Client: The target is Blc, an outer membrane lipoprotein from Gammaproteobacteria: MKKWFACLAILVAGCSINVPEQVKPVAGFEISPYLGTWYEIARLDHSFEEGLDHVTAEYSLKPDGGIKVINRGFNAEEGEWDEAEGKAYFVESSDVAHLKVSFFGPFYASYIVFYLDDNYETALISGPDHSYFWILSRHKSLSQDELDTLVLKAKAAGFDTEKLIYVDQS

The starting design is a 69-residue minibinder: SEEEEKEFAKQFNEAYKEQMALLKKHNPGKSLASLAKMLFRIIDFMAGMLPPKPAELMAKLKQQAKENQ

Modelled complex:
């Protein structure tokens, strides 16, 4: 048992569907109002998005019942747009905001909405551990009061908010 | 084990071809070198979120995939 799971986790496609400590996926989640375009307001940086601004995520339904993910960002150093397609599926039920996302074949990792306002206009997203975090909005900017509130929620959930990169959406 | 490494390599190579095709579709006009750079950024991002893989195996698979495209 341990040998083939450990080898699978090390050598064969694995999933990281972990939920970080202090992060609770929102309940009563509805995918339909979540679809469409979200602007990335802030992130903890990583290789996929390093150096990008004007970052957006677009979510739409796939024929198989999953979610098509289109991430776009402007690479200022190269003066061109980068666009990537991924796929997402619910880990549990469609009313709990714990999904798994892949941009590379059968290799999936957690995508967790742990804050979402009543109007589906701002969201806090966690990956499988506290190194992965995004603030998303339907709007290109938030008021300072709104942003301060979201950052405090992220800090309370265990994210290192001092390392946040605030994305140029102008 | 050798069997597990073979299966991972197969899945990795299939994923590479699939995602490269998607990147070509979504980024018309980018060179193959530019697309490969984007894809390696994606691979490193995904690998950072998954259970650890041996660094030598990952380097080997990335190099082999680059040579086969």
């Amino acid at each position: 048992m341990k040998k083939w799971f450990a080898c699978l986790a090390i050598l064969v496609a694995g999933c990281s569907i972990n939920v970080p400590e202090q992060v609770k996926p929102v309940a009563g989640f509805e995918i339909s109002p979540y679809l469409g375009t979200w602007y990335e307001i802030a992130r903890l940086d990583h290789s996929f998005e390093e150096g990008l601004d004007h970052v957006t995520a677009e979510y739409s339904l796939k024929p198989d019942g999953g979610i098509k993910v289109i991430n776009r960002g402007f690479n200022a150093e190269e003066g061109e747009w980068d666009e990537a397609e991924g796929k997402a599926y619910f880990v549990e039920s469609s009313d709990v905001a714990h999904l798994k996302v892949s941009f590379f074949g059968p290799f999936y990792a957690s995508y967790i909405v742990f804050y979402l306002d009543d109007n589906y206009e701002t969201a806090l997203i966690s990956g499988p551990d506290h190194s992965y975090f995004w603030i998303l909005s339907r709007h290109k900017s938030l008021s300072q009061d709104e942003l301060d509130t979201l950052v405090l929620k992220a800090k309370a959930a265990g994210f290192d908010t001092e390392k946040l990169i605030y994305v140029d959406q102008s | 084990s050798e069997e597990e490494e073979k299966e991972f390599a197969k899945q990795f190579n299939e994923a590479y071809k699939e995602q490269m095709a998607l990147l070509k579709k979504h980024n018309p006009g980018k060179s193959l070198a530019s697309l490969a750079k984007m894809l390696f950024r994606i691979i490193d991002f995904m690998a950072g979120m998954l259970p650890p893989k041996p660094a030598e195996l990952m380097a080997k698979l990335k190099q082999q995939a680059k040579e086969n495209q």

Where does it sit?

Consultant: All structures and outcomes here are computed predictions, not measurements. The binder's first two helices surround an aromatic target loop containing F103, F104, F107 and Y108. The end of helix 1 and the following loop meet an acidic target stretch, E78 to E85. Helix 2 also reaches the target's H46, S47, F48 and Y132.

Client: Call the best design so far the template; each round starts from it and is compared with it. Round 1 is E5F+N27Y+F45A+L50E. E5 has no steady contact, N27 hydrogen-bonds to target E83, F45 lies among target H46, F48, Y132 and W134, and L50 touches target C15 and F107. Could this cost the binder some predicted grip?

Consultant: Yes, the modelled grip loosens greatly, and the pose shifts. F5 reaches target W4 and L8, and E50 bonds to target S16, but Y27 loses the hydrogen bond and A45 keeps only target F48. Lost hydrophobic packing probably contributes.

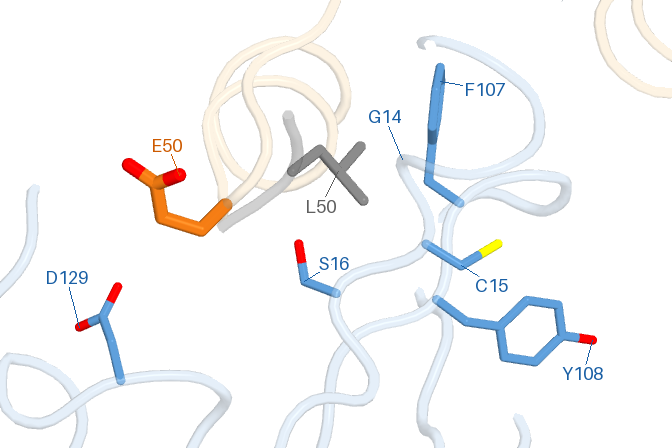
L50E near target C15, S16 and F107, with the old side chain gray, the new one orange and target residues blue. Only one of the repeated predictions is pictured each time, with dashes for its possible hydrogen bonds; the text goes by what most predictions agree on, which may be fewer bonds.

Client: Round 2 is E5L+Y16V+K30N+G48T. Y16 touches target F104, loop residue K30 pairs with target E80 and D82, and G48's backbone bonds to target Y132. In what direction, if any, does predicted binding move?

Consultant: It stays about put. V16 still touches F104. N30 loses the salt bridges but keeps a bond to target W81's backbone, while T48 adds one to Y132. Gains may offset losses.

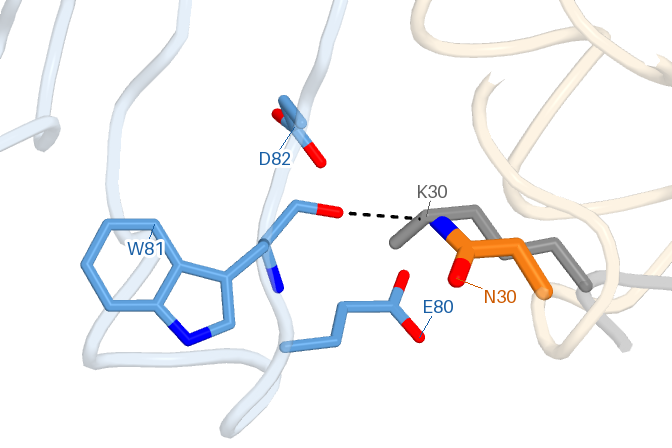
K30N beside target E80, W81 and D82.

Client: Round 3 is F8D+Q19K+R41G+I43K. F8 rests on target F107, Q19 contacts target E85 and F103, R41 bonds to target S47 and E50, and I43 meets target F104. What does this do to predicted binding?

Consultant: It weakens it severely, leaving no reliable pose. Putting charges against the aromatic loop is a plausible cause, since burying them means stripping away their water.

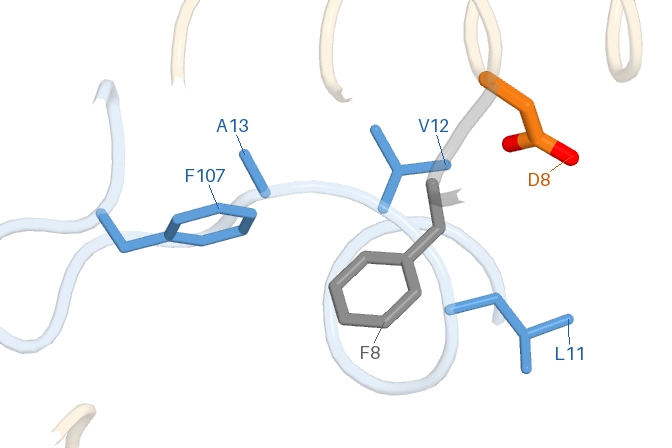
F8D overlaid on the template's pose, near target V12 and F107.

Client: Round 4 is Q19R alone, in helix 1, where glutamine bonds to target E85's backbone and touches F103. True or false: it boosts predicted affinity.

Consultant: False; computed affinity stays about level. R19 adds a bond to target F103's backbone, and binder M46 and M58 gain contacts with the aromatic loop, but L22 and L50 lose packing. Extra contacts need not bring a net benefit.

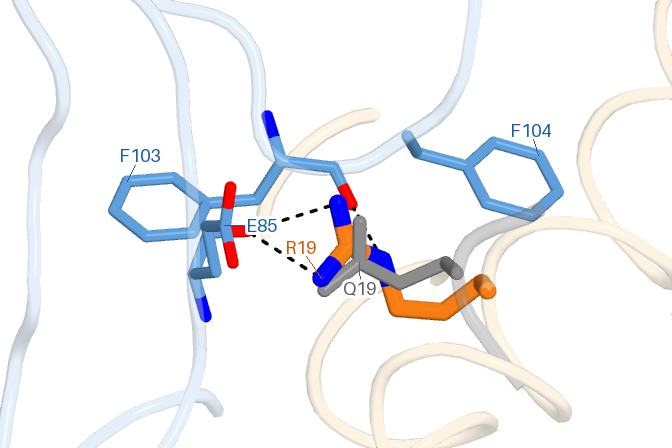
Q19R with target E85, F103 and F104.

Client: Round 5 is Q19V+N27Y+K30Y+P52L. The first three bond to the target backbone at E85, E83 and W81; P52, in helix 3, has no steady partner. Does predicted binding survive intact?

Consultant: No, it weakens sharply, and the binder cannot be placed with confidence. Disrupting several polar contacts along the acidic strand may be responsible.

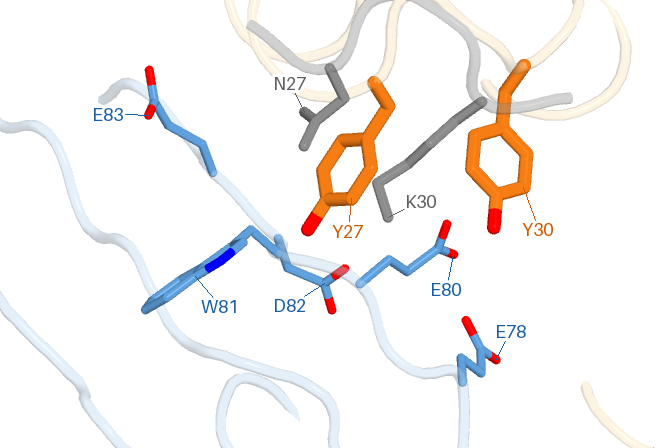
K30Y and N27Y overlaid on the template's pose, near target E80, W81, D82 and E83.

Client: Round 6 is N68Q, at a helix 3 position with no lasting target contact. Could it cost some predicted grip?

Consultant: No, the modelled grip tightens, and this becomes the template. Q68 makes no steady contact either. Binder M46 and M58 gain contacts with the aromatic loop, but they also do so in round 4 without benefit, so the contacts don't explain this result.

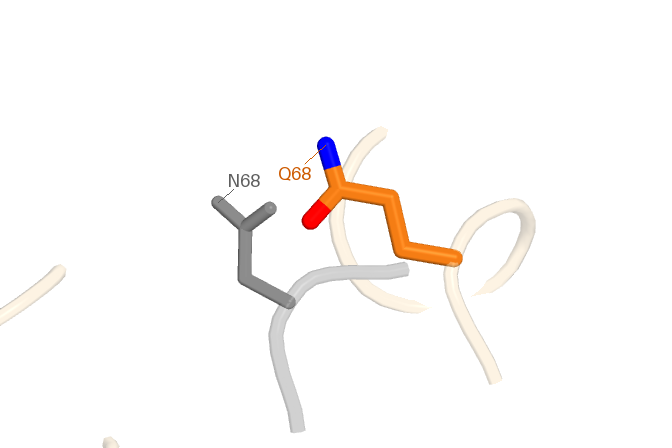
N68Q, with the earlier binder overlaid on the new pose and no target residue close enough to draw.

Client: Round 7 is E4R+F12L+L23V+R41N. E4 grazes the target's N-terminal segment, F12 touches target F104, L23 touches target A84, and R41, in helix 2, bonds to the target backbone at S47 and E50. Which way, if any, does predicted binding move?

Consultant: Steeply downward. L12 moves to target F107, R4 and V23 have no steady contact, and N41 only brushes target S47 and F48. The smaller side chains probably fall short of their old partners.

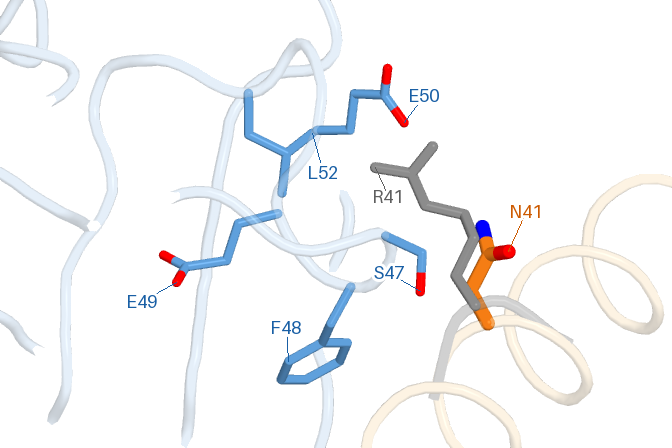
R41N near target S47, F48 and E50.

Client: Round 8 is M49L, at the end of helix 2. M49 nestles against target A109, P128 and Y132, and its backbone bonds to S16. What happens to predicted binding?

Consultant: Nothing notable; it holds steady. Leucine loses that bond but keeps the packing partners, suggesting either hydrophobic side chain fits.

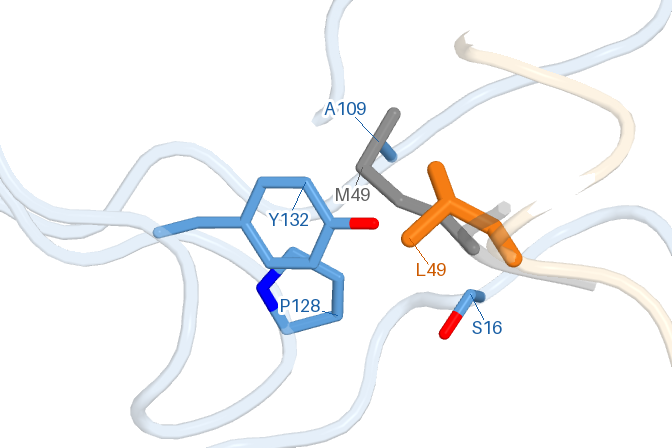
M49L among target S16, A109, P128 and Y132.

Client: Round 9 is A15L+L22F+F45A+L57A. A15 touches target F104, L22 touches target E85, F45 occupies the aromatic patch around target F48, and L57 has no steady contact. True or false: predicted affinity rises.

Consultant: False; computed affinity plunges, with no dependable pose. Both rounds containing F45A fare badly, which casts suspicion on losing that ring, though neither isolates it.

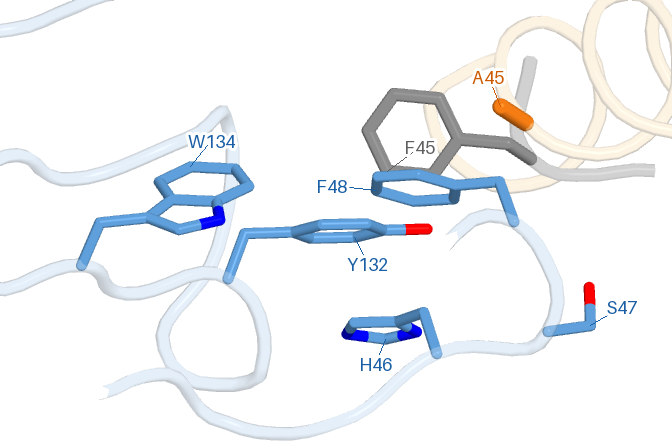
F45A with target H46, F48, Y132 and W134.

Client: Round 10 is K30Y+I43F+M46L+M49Y. K30 pairs with target E80 and D82. Along helix 2, I43 touches target F104, M46 target F107 and Y108, and M49 the patch around target P128. Does predicted binding come through intact?

Consultant: No, it weakens drastically, and no trustworthy pose emerges. The rings at 43 and 49 might crowd the interface, but there are no contacts to confirm that.

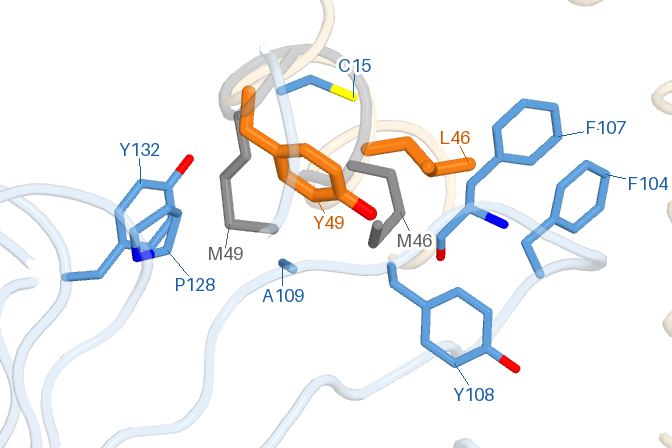
M49Y and M46L near target F107, Y108, P128 and Y132.

Client: Round 11 is Y16N+R41E+G48L+P54L. Y16 touches target F104, R41 bonds to target S47 and E50, G48 bonds to target Y132, and P54 touches target V12. Could this cost predicted grip?

Consultant: Yes, the modelled grip loosens. N16 keeps its partner and L54 finds target L8, but E41 and L48 lose the hydrogen bonds. Glutamate cannot donate to backbone carbonyls as arginine does, which may be part of the cost.

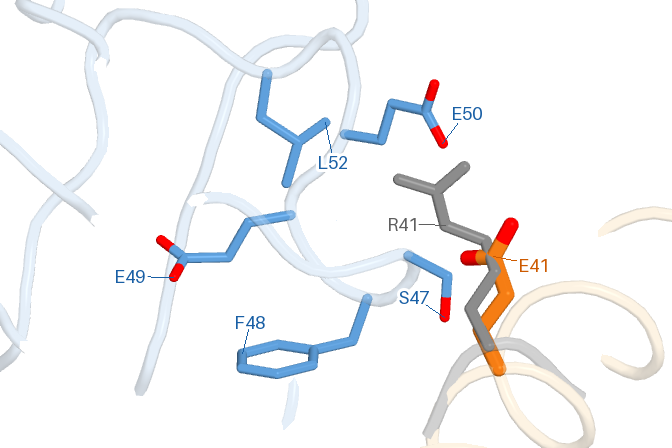
R41E beside target S47, F48 and E50.

Client: Round 12 is A15V+L22E+R41E+D44E. A15 meets target F104, L22 meets target E85, R41 holds the target's S47 loop, and D44 grazes it. In what direction, if any, does predicted binding go?

Consultant: Far downward, with a shifted pose. V15 spreads onto target G105 and P106, E22 sits near the like charge of target E85, and E41 loses the bonds. Added negative charge probably suits this acidic surface poorly.

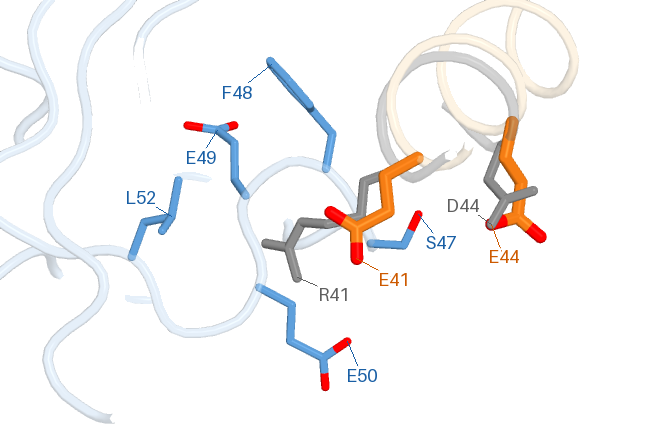
R41E and D44E near target S47, E49 and E50.

Client: Round 13 is K10R+F40Y+M46Y+G48A. K10 and F40 have no steady contacts, M46 lies against target F107 and Y108, and G48 bonds to target Y132. What does this do to predicted binding?

Consultant: It strengthens it, and all four changes enter the template. Y46 hydrogen-bonds to the backbone of target V101 and F103, and contacts S102, F103, F104, F107 and Y108. R10 and Y40 find no steady partner, and A48 only skims target Y132. Tyrosine at 46, offering both a ring and a hydroxyl, is the likeliest contributor, though it isn't tested alone.

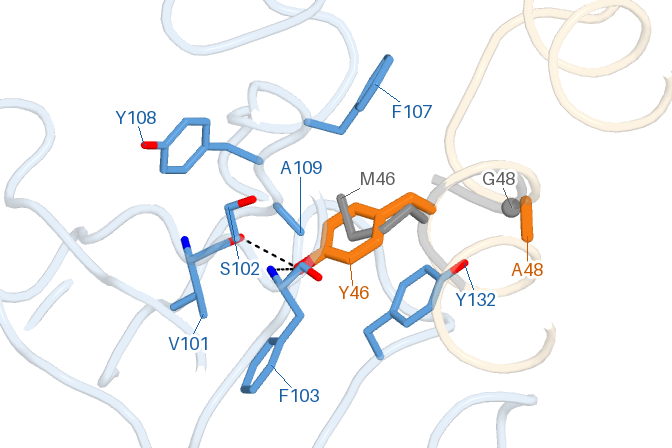
M46Y and G48A with target V101, F103, F107, Y108 and Y132.

Client: Round 14 is L50I, in the loop after helix 2, where leucine lightly touches target L8 and C15. True or false: it raises predicted affinity.

Consultant: False; computed affinity goes down. I50 grazes target V12 instead, and binder F8 loses target L8. Branching nearer the backbone may disturb the loop, but such faint contacts explain little.

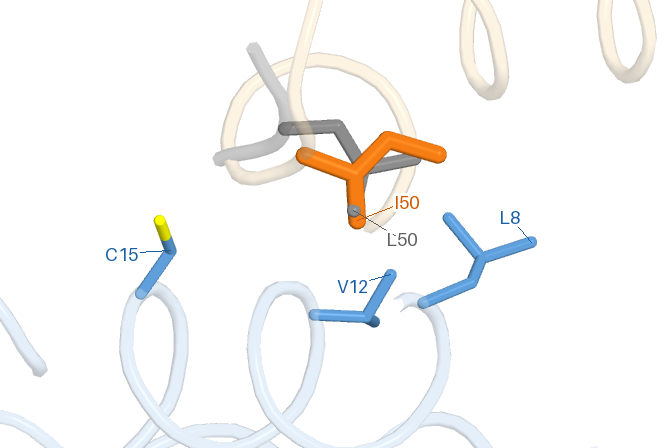
L50I near target L8, V12 and C15.

Client: Round 15 is K37N, in helix 2, where lysine forms a salt bridge with target E78. Does predicted binding survive intact?

Consultant: Yes, essentially intact. N37 has no steady contact, so the bridge seems dispensable, perhaps because water competes for those charges.

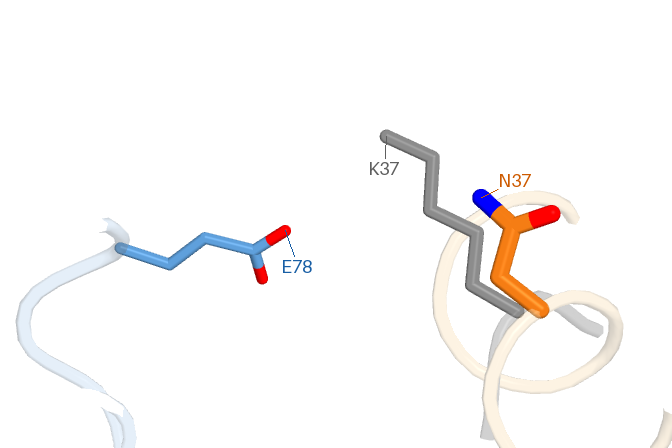
K37N with target E78.

Client: Round 16 is E7F+Y16V+K30R+D44Q. E7 now has no steady contact, Y16 touches target F104, K30 bridges target E80 and D82, and D44 grazes target S47. Could this cost predicted grip?

Consultant: Yes, the modelled grip slackens. Yet F7 gains target F5, V16 keeps its partner, and R30 bridges target E78 and D82. Binder M58 loses target F107, but the contacts offer no clear cause.

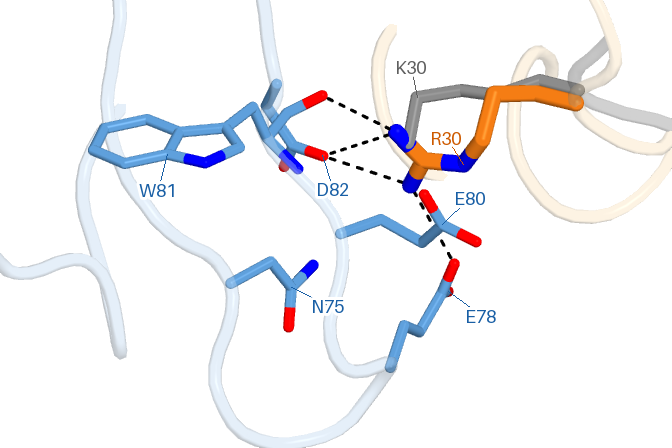
K30R among target E78, E80, W81 and D82.

Client: Round 17 is N27K+K30A+F45Y+Y46M. N27 and K30 hold the target's acidic strand, F45 touches target H46, F48 and Y132, and Y46 bonds to target V101 and F103. Which way, if any, does predicted binding move?

Consultant: Sharply downward. K27 switches to target W81, A30 loses contact, Y45 leaves target H46 and Y132 for F103, and M46 lacks tyrosine's hydrogen bonds. Several likely anchors change together, so none takes sole blame.

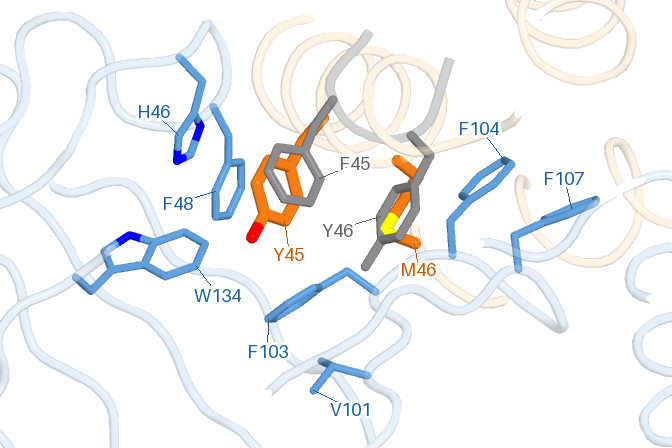
Y46M and F45Y near target H46, F48, V101 and F103.

Client: Round 18 is Q11E+N27T+A48R+P51K. Q11 touches target P106, N27 bonds to target E83's backbone, and A48 and P51 skim target Y132 and C15. True or false: predicted affinity improves.

Consultant: False; computed affinity falls a long way. E11 and K51 lose contact, R48 still only skims, and T27 touches E83 without the bond. That missing bond, or a looser loop without proline, could contribute.

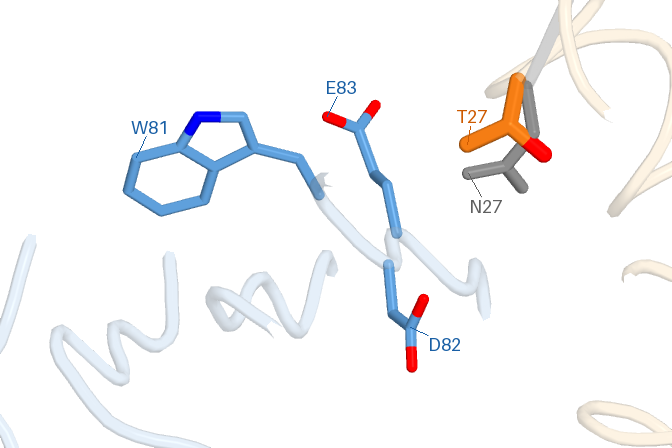
N27T beside target W81, D82 and E83.

Client: Round 19 is L22A, in helix 1, where leucine now just brushes target E85. Does predicted binding stay intact?

Consultant: Yes, it is about the same, and the template stands. A22 has no steady contact, suggesting leucine adds little there.

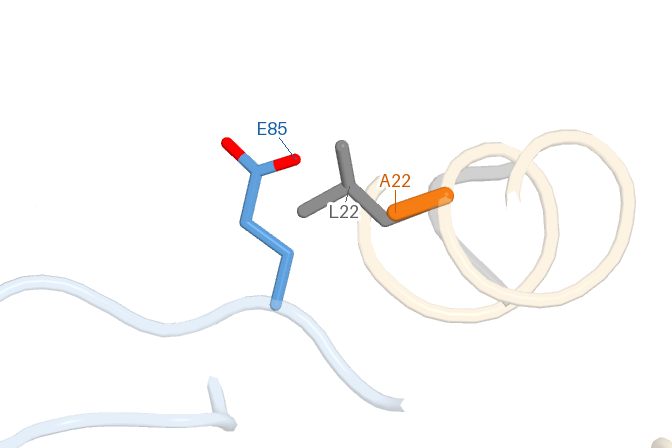
L22A with target E85.

Client: Which design comes out best?

Consultant: The one carrying K10R+F40Y+M46Y+G48A+N68Q, which has a confident modelled interface and is predicted to bind better than the start: SEEEEKEFARQFNEAYKEQMALLKKHNPGKSLASLAKMLYRIIDFYAAMLPPKPAELMAKLKQQAKEQQ

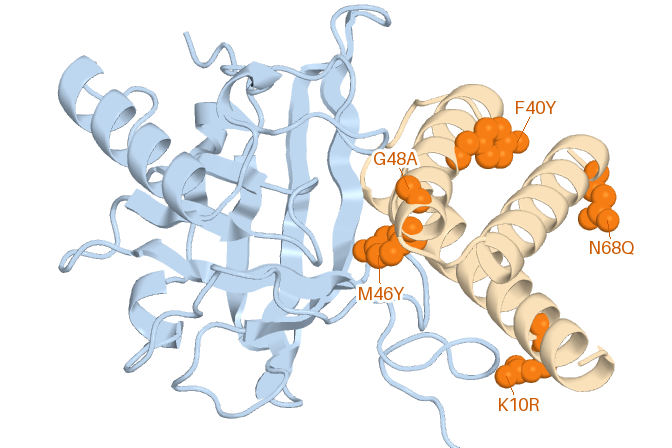
The whole final complex, with the target pale blue, the binder pale orange and side chains that differ from the start as orange spheres.

Client: What does this target want from a binder?

Consultant: The predictions favor a largely hydrophobic cradle for target F103, F104 and F107, built from binder F8, F12, A15, Y16, L39, I42 and I43. On helix 2, they favor phenylalanine at 45, tyrosine at 46 to combine packing with bonds to the target backbone, and methionine or leucine at 49. Around that core they favor hydrogen-bonding side chains: binder Q19 or R19, H26, N27 and K30 along the acidic strand, and R41 by target S47. Binder positions 22 and 37 tolerate alanine and asparagine respectively, and glutamine is preferred at 68 for unclear reasons.

They disfavor isoleucine at 50. With less certainty, because those changes come in groups, they also disfavor charges against the aromatic loop, added acids at 22 and 41, shrinking F45 and replacing N27.